Engineer: The target is a tRNA (guanine-N(7)-)-methyltransferase from a Phycisphaerae bacterium: MSFGLSRGKTLDVGDVGIDMRTLPTFEEGRIDPRSWFANTDAPLEIEIGSGKGTFLLQESQQRVEPNYLGFEWAAEFYRYAADRIRRNHSTNVKMVHGDATEFLRFWCEDNVADVLHLYFSDPWPKTRHHKRRVIQDATLETFHRVLKPGGILHVVTDHEVLWEWCCEHFARNTHLFTMSPFSSSPSAGEGELVGTNFERKYRTEGRPFHATTLKRVT

The starting design is an 88-residue minibinder: MKLTLEQHIAKIEEYFNEFKKTGSAKYAIDLKPAVYRMVAEDDKDDDEIDELYEKINVGLRMWLEDDDGDVVFDNAPVERFLEILRAR

Predicted starting complex, target first:
Amino acid sequence: MSFGLSRGKTLDVGDVGIDMRTLPTFEEGRIDPRSWFANTDAPLEIEIGSGKGTFLLQESQQRVEPNYLGFEWAAEFYRYAADRIRRNHSTNVKMVHGDATEFLRFWCEDNVADVLHLYFSDPWPKTRHHKRRVIQDATLETFHRVLKPGGILHVVTDHEVLWEWCCEHFARNTHLFTMSPFSSSPSAGEGELVGTNFERKYRTEGRPFHATTLKRVT
Amino acid sequence: MKLTLEQHIAKIEEYFNEFKKTGSAKYAIDLKPAVYRMVAEDDKDDDEIDELYEKINVGLRMWLEDDDGDVVFDNAPVERFLEILRAR
Repeated sequence: MSFGLSRGKTLDVGDVGIDMRTLPTFEEGRIDPRSWFANTDAPLEIEIGSGKGTFLLQESQQRVEPNYLGFEWAAEFYRYAADRIRRNHSTNVKMVHGDATEFLRFWCEDNVADVLHLYFSDPWPKTRHHKRRVIQDATLETFHRVLKPGGILHVVTDHEVLWEWCCEHFARNTHLFTMSPFSSSPSAGEGELVGTNFERKYRTEGRPFHATTLKRVT
Repeated sequence: MKLTLEQHIAKIEEYFNEFKKTGSAKYAIDLKPAVYRMVAEDDKDDDEIDELYEKINVGLRMWLEDDDGDVVFDNAPVERFLEILRAR
């Protein structure tokens, strides 16, 4: 399905974009995604489901010290986000076309990420599709493995039922993560969580988001 | 407490018609959970309904995130969704 994001122009992913299908087989070993950046020693922050790239662009323009890695499964959004980041000269950002949880589970090295960001993920209303929700017992184990000691996972959703699902998973996985109040992004405005237009429209209408910051248990 | 099919249709129609009429974020925000709830409570396995849900959900999110007025909301997925439900 096309959303018209190109505005009739050819999008160029340039050096920003990586296609998961071009990666070596994970059977030959894992990948440290910090190696994709010029400064391999910088902190790494990963966004699961980057959409149009709004969050990553905002963050990378505010903070040049971390490296930012975004994942987007939908090809049109991936191309839009990567082209947008390229045009705005955010040199500390990479975008991956593919399934983030698959990459983290099968390709990603242990203890590489300082922060994971999970914002506005799909709620999958049908019971037979709940296995597609990002938060699962198994994905929390994966997130724990790829985060460094002291690393954190931010979760924000607009869907109350998905939030209940997430909290049930957090409550039974306290050996992996401790819940704490949400820590706002540096690029967010006063009183904002993420600082996107989506959030601002909800706030204007007096509608809540659900948010937490999970700290990795050693 | 589940809604009946007629109640689901009525809520979705109300929010969608007001959204079309006004272009107000209020109705897009209300339409999202209404469409979610219909699909979550539906006893039928209908791949077309599931695909339409995804198009509607993503389309509403994209429209709500849009700052520049460049995103034109596509009404067709909602219209087809309602057409299927009314035919039951």

Where does it sit?

Analyst: Binder helix 2 lies against target Pro125 and the stretch from Lys201 to Arg207. Binder helix 3 runs from target Arg128 past Trp124 to Phe77 and Phe198. All structures and outcomes here are computed, not measured.

Engineer: The first round is Tyr36Ser + Arg61Ile. Tyr36, in helix 2, rests on target Pro123, Pro125 and Val161 and hydrogen-bonds to Arg133. Arg61, in helix 3, lies against target Phe198. Can I order this without losing binding?

Analyst: No, predicted binding drops sharply. Ser36 hydrogen-bonds to target His159 but gives up the tyrosine's contacts, while Ile61 still meets Phe198. Either swap could be responsible.

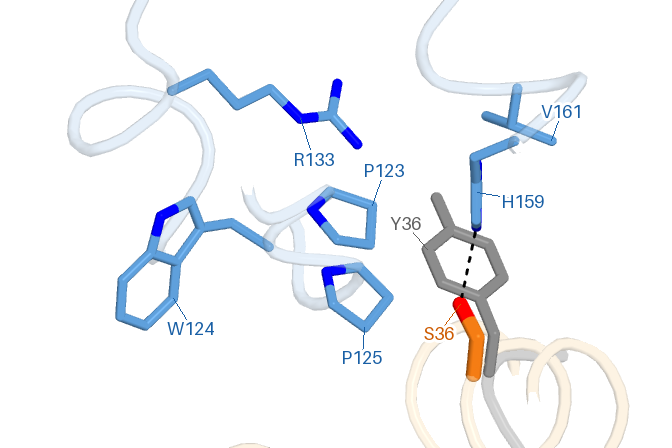
Tyr36Ser near target Pro123, Pro125 and His159, with the old side chain gray, the new one orange and target residues blue. Here and below, any dashes link polar atoms that lie close in one sampled model; the text goes by what most predictions agree on, which may be fewer bonds.

Engineer: Asp30 in helix 2 forms a salt bridge with target Arg207, and Asp47 in helix 3 with target Arg128. Is Asp30Glu + Asp47Ser deleterious?

Analyst: Yes, it is predicted to be. Glu30 keeps its bridge, but Ser47 has no steady partner. Thinning the acidic cluster around Arg128 may be the cost.

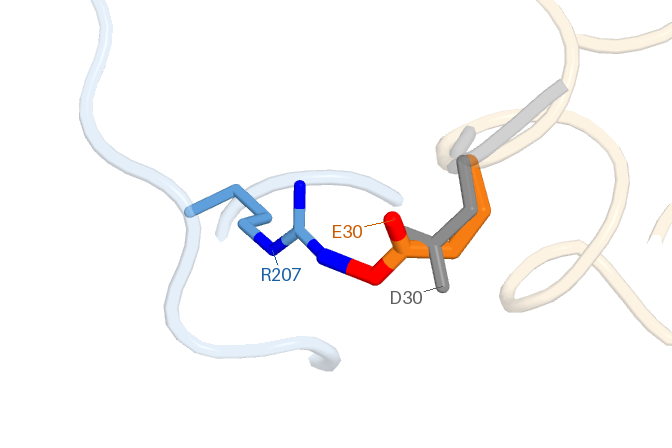
Asp30Glu beside target Arg207.

Engineer: Would Tyr15Phe + Met62Ala + Glu65Asp give a better binder? Tyr15 is off the interface. In helix 3, Met62 touches target Lys52 and Phe77, and Glu65 hydrogen-bonds to target Thr54 and lies against Phe198.

Analyst: No, an equivalent one in the model. Phe15 stays clear, and Ala62 retains only Phe77. Asp65 keeps the glutamate's contacts and adds hydrogen bonds to the target backbone at Asn197 and Phe198. Gain and loss may cancel.

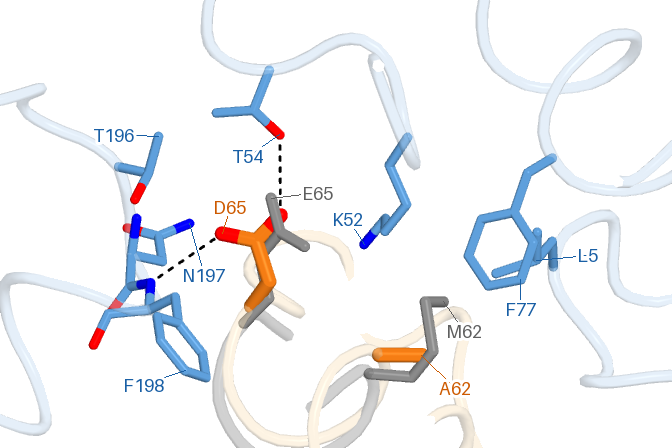
Glu65Asp and Met62Ala near target Lys52, Thr54, Phe77 and Phe198.

Engineer: Rate Pro33Glu + Glu65Asp for affinity. Pro33, in helix 2, has no steady contact, and Glu65 still meets target Thr54 and Phe198.

Analyst: Positive, by prediction, so this becomes the current lead. Glu33 pairs with target Arg207, and Asp65 again finds the backbone, which its shorter side chain seems to suit. Removing a helical proline may also help.

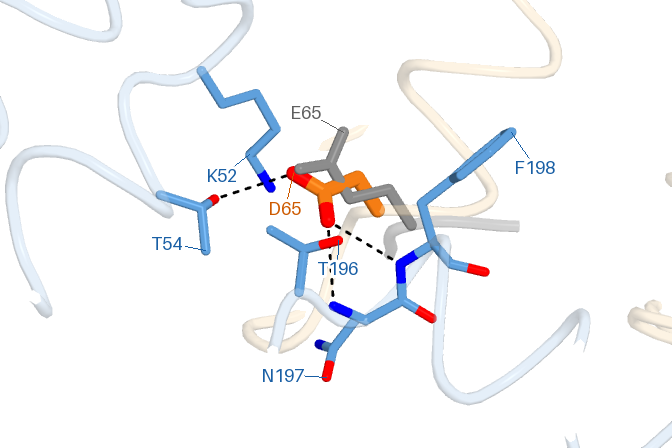
Glu65Asp among target Thr54, Asn197 and Phe198.

Engineer: Any penalty from Lys32Phe + Glu54Leu + Val58Ile? Lys32, in helix 2, bridges to target Asp158. In helix 3, Glu54 rests on target Trp124 near the like-charged Asp122, and Val58 touches target Phe77.

Analyst: Yes, a large predicted penalty. Leu54 keeps Trp124 and Ile58 adds target Trp73, but Phe32 contacts nothing steadily. The lost lysine bridge is my main suspect, though it isn't isolated.

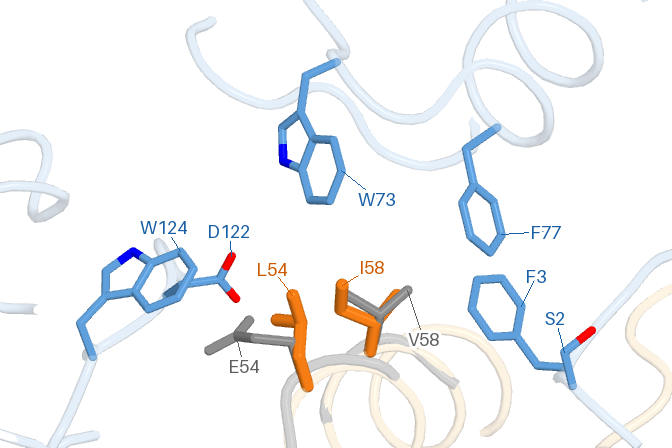
Glu54Leu and Val58Ile near target Trp73, Phe77, Asp122 and Trp124.

Engineer: Can I safely order Ile29Leu + Asp50Leu? Ile29, in helix 2, nestles against target Tyr202, Glu205 and Arg207. Asp50, in helix 3, bridges to target Arg128 and touches His129.

Analyst: No, binding is expected to fall. Leu29 keeps the same neighbours. Leu50 touches target Lys126 and His129 but cannot pair with Arg128, again suggesting that this arginine favors acids.

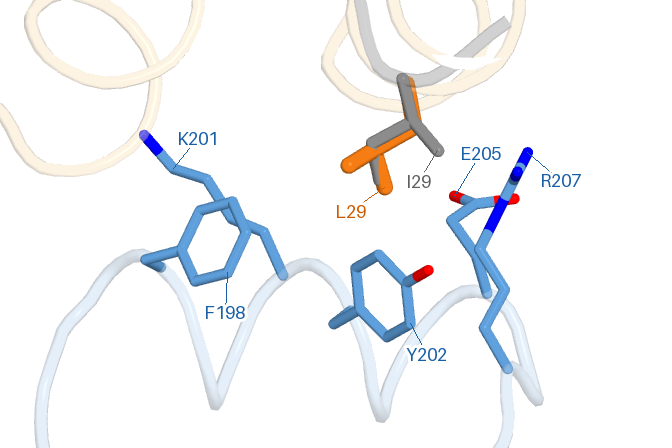
Ile29Leu against target Tyr202, Glu205 and Arg207.

Engineer: In the current lead, Tyr36 covers target Pro123, Pro125 and His159, while Asp65 hydrogen-bonds to target Thr54 and the Asn197 and Phe198 backbone. Is Tyr36Met + Asp65His deleterious?

Analyst: Yes, strongly so in the prediction. Met36 keeps the tyrosine's partners. His65 stays against Phe198 but loses those hydrogen bonds, probably the greater harm.

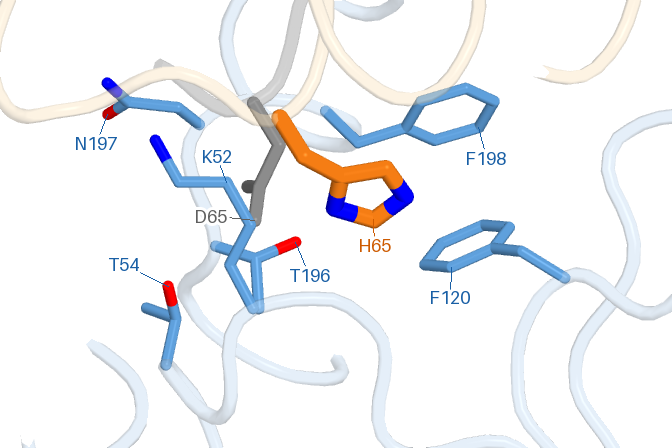
Asp65His near target Thr54, Asn197 and Phe198.

Engineer: Would Asp65Tyr + Asp68Ile improve on the current lead? Asp65 holds that same network, and Asp68, in the following loop, hydrogen-bonds to target Tyr80.

Analyst: No, it models as a much worse binder. Tyr65 leans on target Thr196 and Phe198, and Ile68 only grazes Tyr80. Nonpolar contact apparently fails to replace the aspartates' hydrogen bonds.

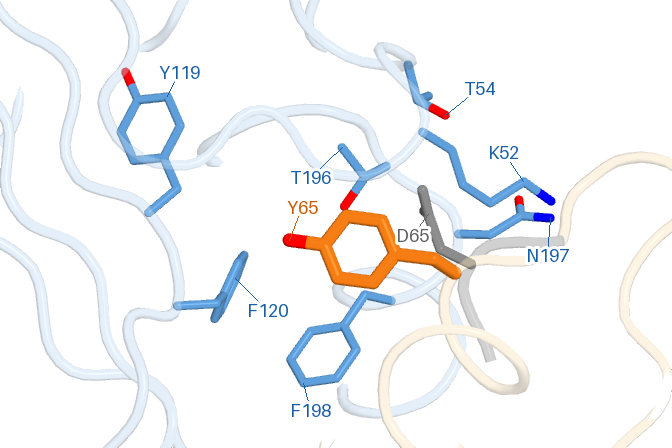
Asp65Tyr near target Thr54, Thr196 and Phe198.

Engineer: How do you rate Tyr36Gln + Asn57His? Tyr36 sits on target Pro123, Pro125 and His159, and Asn57, in helix 3, hydrogen-bonds to target Asp122.

Analyst: Positive for predicted affinity, and it becomes the current lead. Gln36 just brushes the old partners, and His57 rests against Asp122. Those contacts don't explain the gain, though new hydrogen bonds from binder Lys32 to target Tyr202 and binder Asp50 to target His129 might.

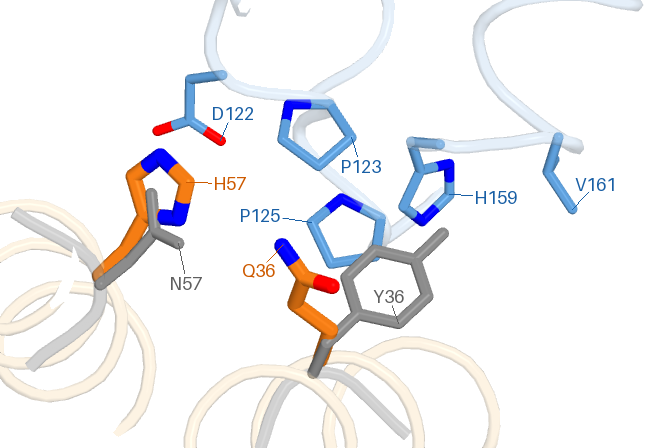
Tyr36Gln and Asn57His near target Asp122, Pro123, Pro125 and His159.

Engineer: Is there a penalty for Glu33Asp + His57Tyr + Gly59Gln? Glu33 bridges to target Arg207, His57 touches target Asp122, and Gly59, in helix 3, skims target Phe3.

Analyst: None predicted, and no bonus, so the current lead stays. Asp33 keeps the bridge, Tyr57 adds target Pro123, and Gln59 settles on Phe3. Binder Asp70 loses contacts, perhaps offsetting these.

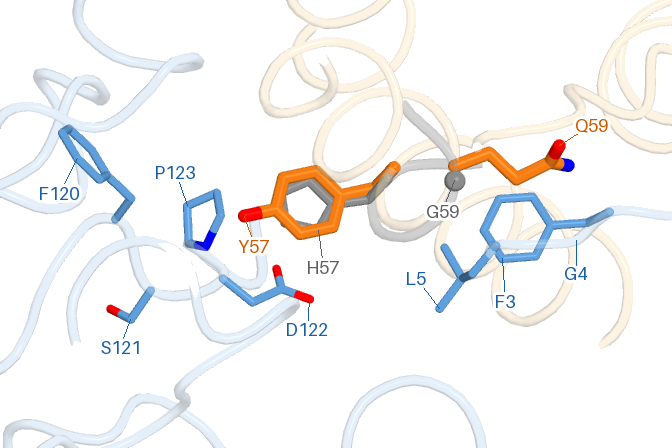
His57Tyr and Gly59Gln near target Phe3, Asp122 and Pro123.

Engineer: Can I order Ile29Val + Tyr53Phe + Asp65Gln without worry? Ile29 meets target Tyr202, Glu205 and Arg207. Tyr53, in helix 3, hydrogen-bonds to target Asp122 and rests on Pro125. Asp65 bonds to target Thr54 and the nearby backbone.

Analyst: No, predicted binding falls steeply. The complex has no reliable modelled arrangement, so new contacts can't be read. Phenylalanine lacks the hydroxyl for Asp122 and glutamine lacks aspartate's charge, but blame is uncertain.

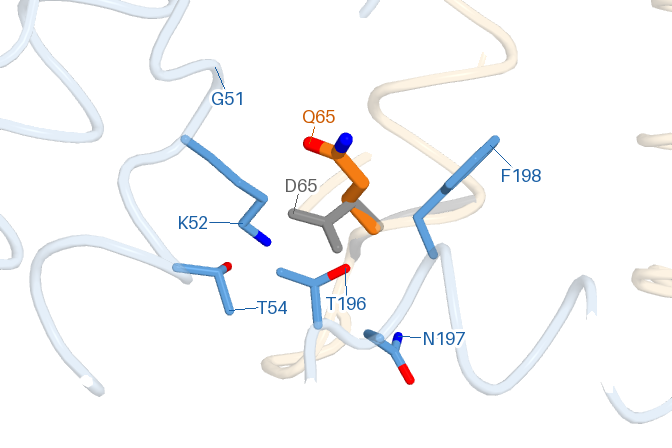
Asp65Gln with target Thr54, Asn197 and Phe198.

Engineer: Is Tyr53Arg + Glu54Arg + Arg61His deleterious? Tyr53 contacts target Asp122 and Pro125, Glu54 lies on target Trp124 close to Asp122, and Arg61 touches target Phe198.

Analyst: No, it is computed to be advantageous and becomes the current lead. Arg53 bridges to Asp122 while keeping Pro125. Arg54 keeps Trp124 without the charge repulsion, and His61 touches target Phe120 as well as Phe198. Better charge matching is a plausible reason, though the swaps share the credit.

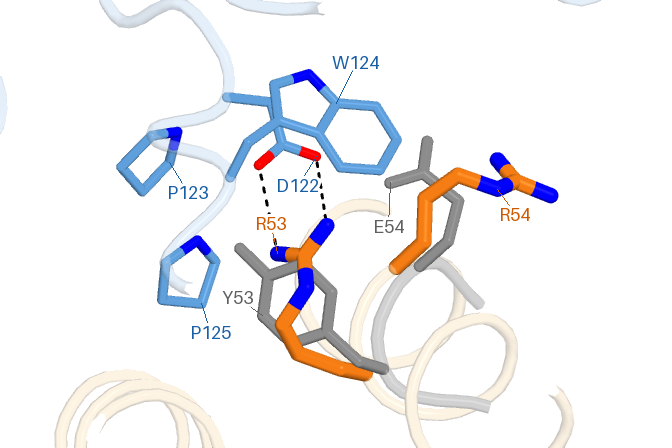
Tyr53Arg and Glu54Arg beside target Asp122, Trp124 and Pro125.

Engineer: Would Val58Ile + His61Arg + Met62Ile bind better? Val58 touches target Phe77, His61 target Phe120 and Phe198, and Met62 target Phe3, Lys52 and Phe77.

Analyst: No, about equally in the model, so it isn't kept. Ile58 holds Phe77, Arg61 keeps Phe198 and hydrogen-bonds to the Phe120 backbone, and Ile62 trades Phe3 for target Gly51. This patch seems to tolerate some reshaping.

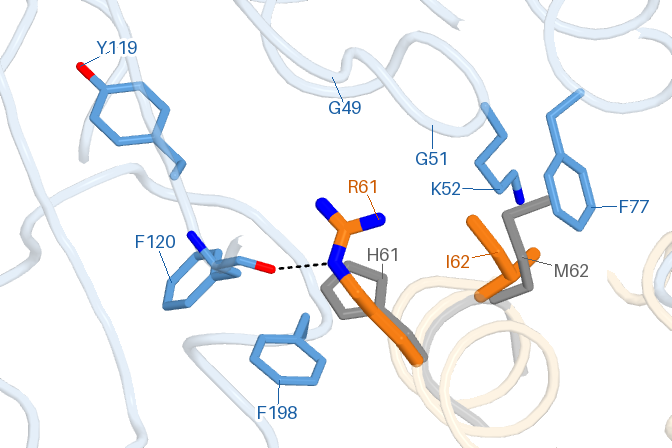
Met62Ile and His61Arg near target Lys52, Phe77, Phe120 and Phe198.

Engineer: Rate Glu33Gly + Val71Ser. Glu33 pairs with target Arg207, and Val71, in the binder's strand, sits on target Phe3.

Analyst: Null for predicted affinity, leaving the current lead in place. Gly33 loses the bridge, and Ser71 only brushes target Gly4, Leu5 and Lys52. The bridge looks dispensable, perhaps because binder Asp30 also serves Arg207.

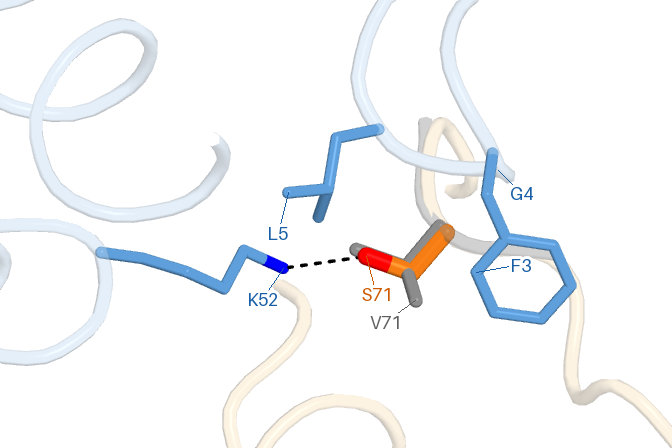
Val71Ser near target Phe3, Gly4, Leu5 and Lys52.

Engineer: Any penalty from Ala40Tyr + Asp42Tyr + His61Ala? Ala40, in helix 2, grazes target Pro125, loop residue Asp42 makes a backbone hydrogen bond to target Lys126, and His61 meets target Phe120 and Phe198.

Analyst: Yes, a heavy one is predicted. Tyr40 presses on Pro125, Tyr42 keeps the backbone bond, and Ala61 retains only Phe198. Alanine may be too small there, or the tyrosines too bulky.

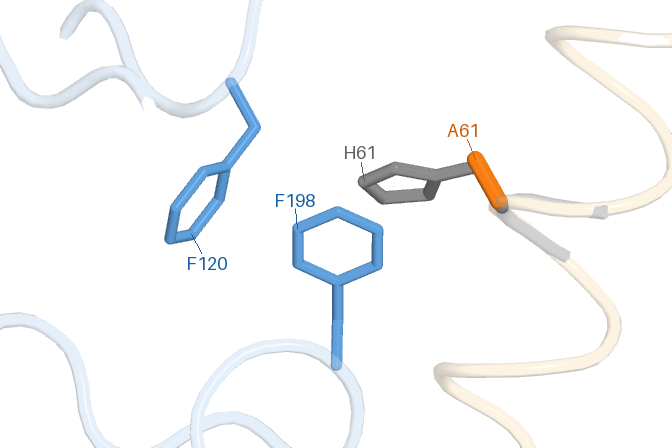
His61Ala beside target Phe120 and Phe198.

Engineer: Which design comes out best overall?

Analyst: The one carrying Pro33Glu + Tyr36Gln + Tyr53Arg + Glu54Arg + Asn57His + Arg61His + Glu65Asp. It is predicted to bind far better than the start, with a confidently modelled interface.

Its sequence is: MKLTLEQHIAKIEEYFNEFKKTGSAKYAIDLKEAVQRMVAEDDKDDDEIDELRRKIHVGLHMWLDDDDGDVVFDNAPVERFLEILRAR

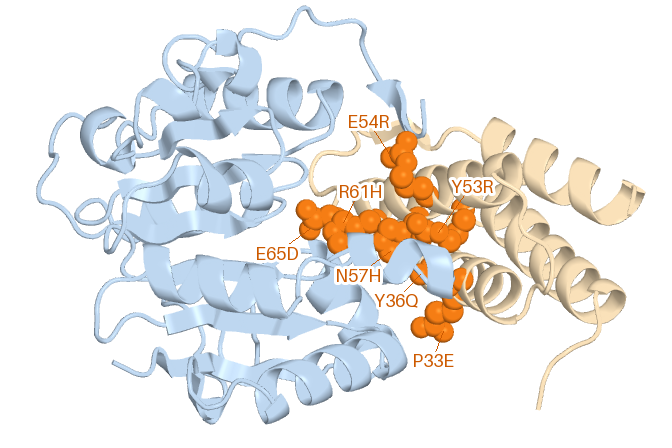
The final complex, with the target pale blue, the binder pale orange and side chains that differ from the start as orange spheres.

Engineer: So what does this target want from a binder?

Analyst: The predictions favor matched charges and well-placed hydrogen bonds, though every inference rests on combined swaps. The clearest preference is aspartate at binder position 65, facing target Thr54 and the Asn197 and Phe198 backbone. Every design with histidine, tyrosine or glutamine there fares much worse.

They also favor acids at binder 47 and 50 for target Arg128, lysine at 32 for target Asp158, and arginines at 53 and 54 by target Asp122 and Trp124. Histidine or arginine suits 61, beside target Phe198, whereas isoleucine and alanine appear only in poor designs.

The best design keeps nonpolar side chains at 29, against target Tyr202, and at 58 and 62, against target Phe77. Position 33 is forgiving, and 36 needs no aromatic ring. Above all, the predictions discourage trading a salt bridge or hydrogen-bond network for hydrophobic bulk.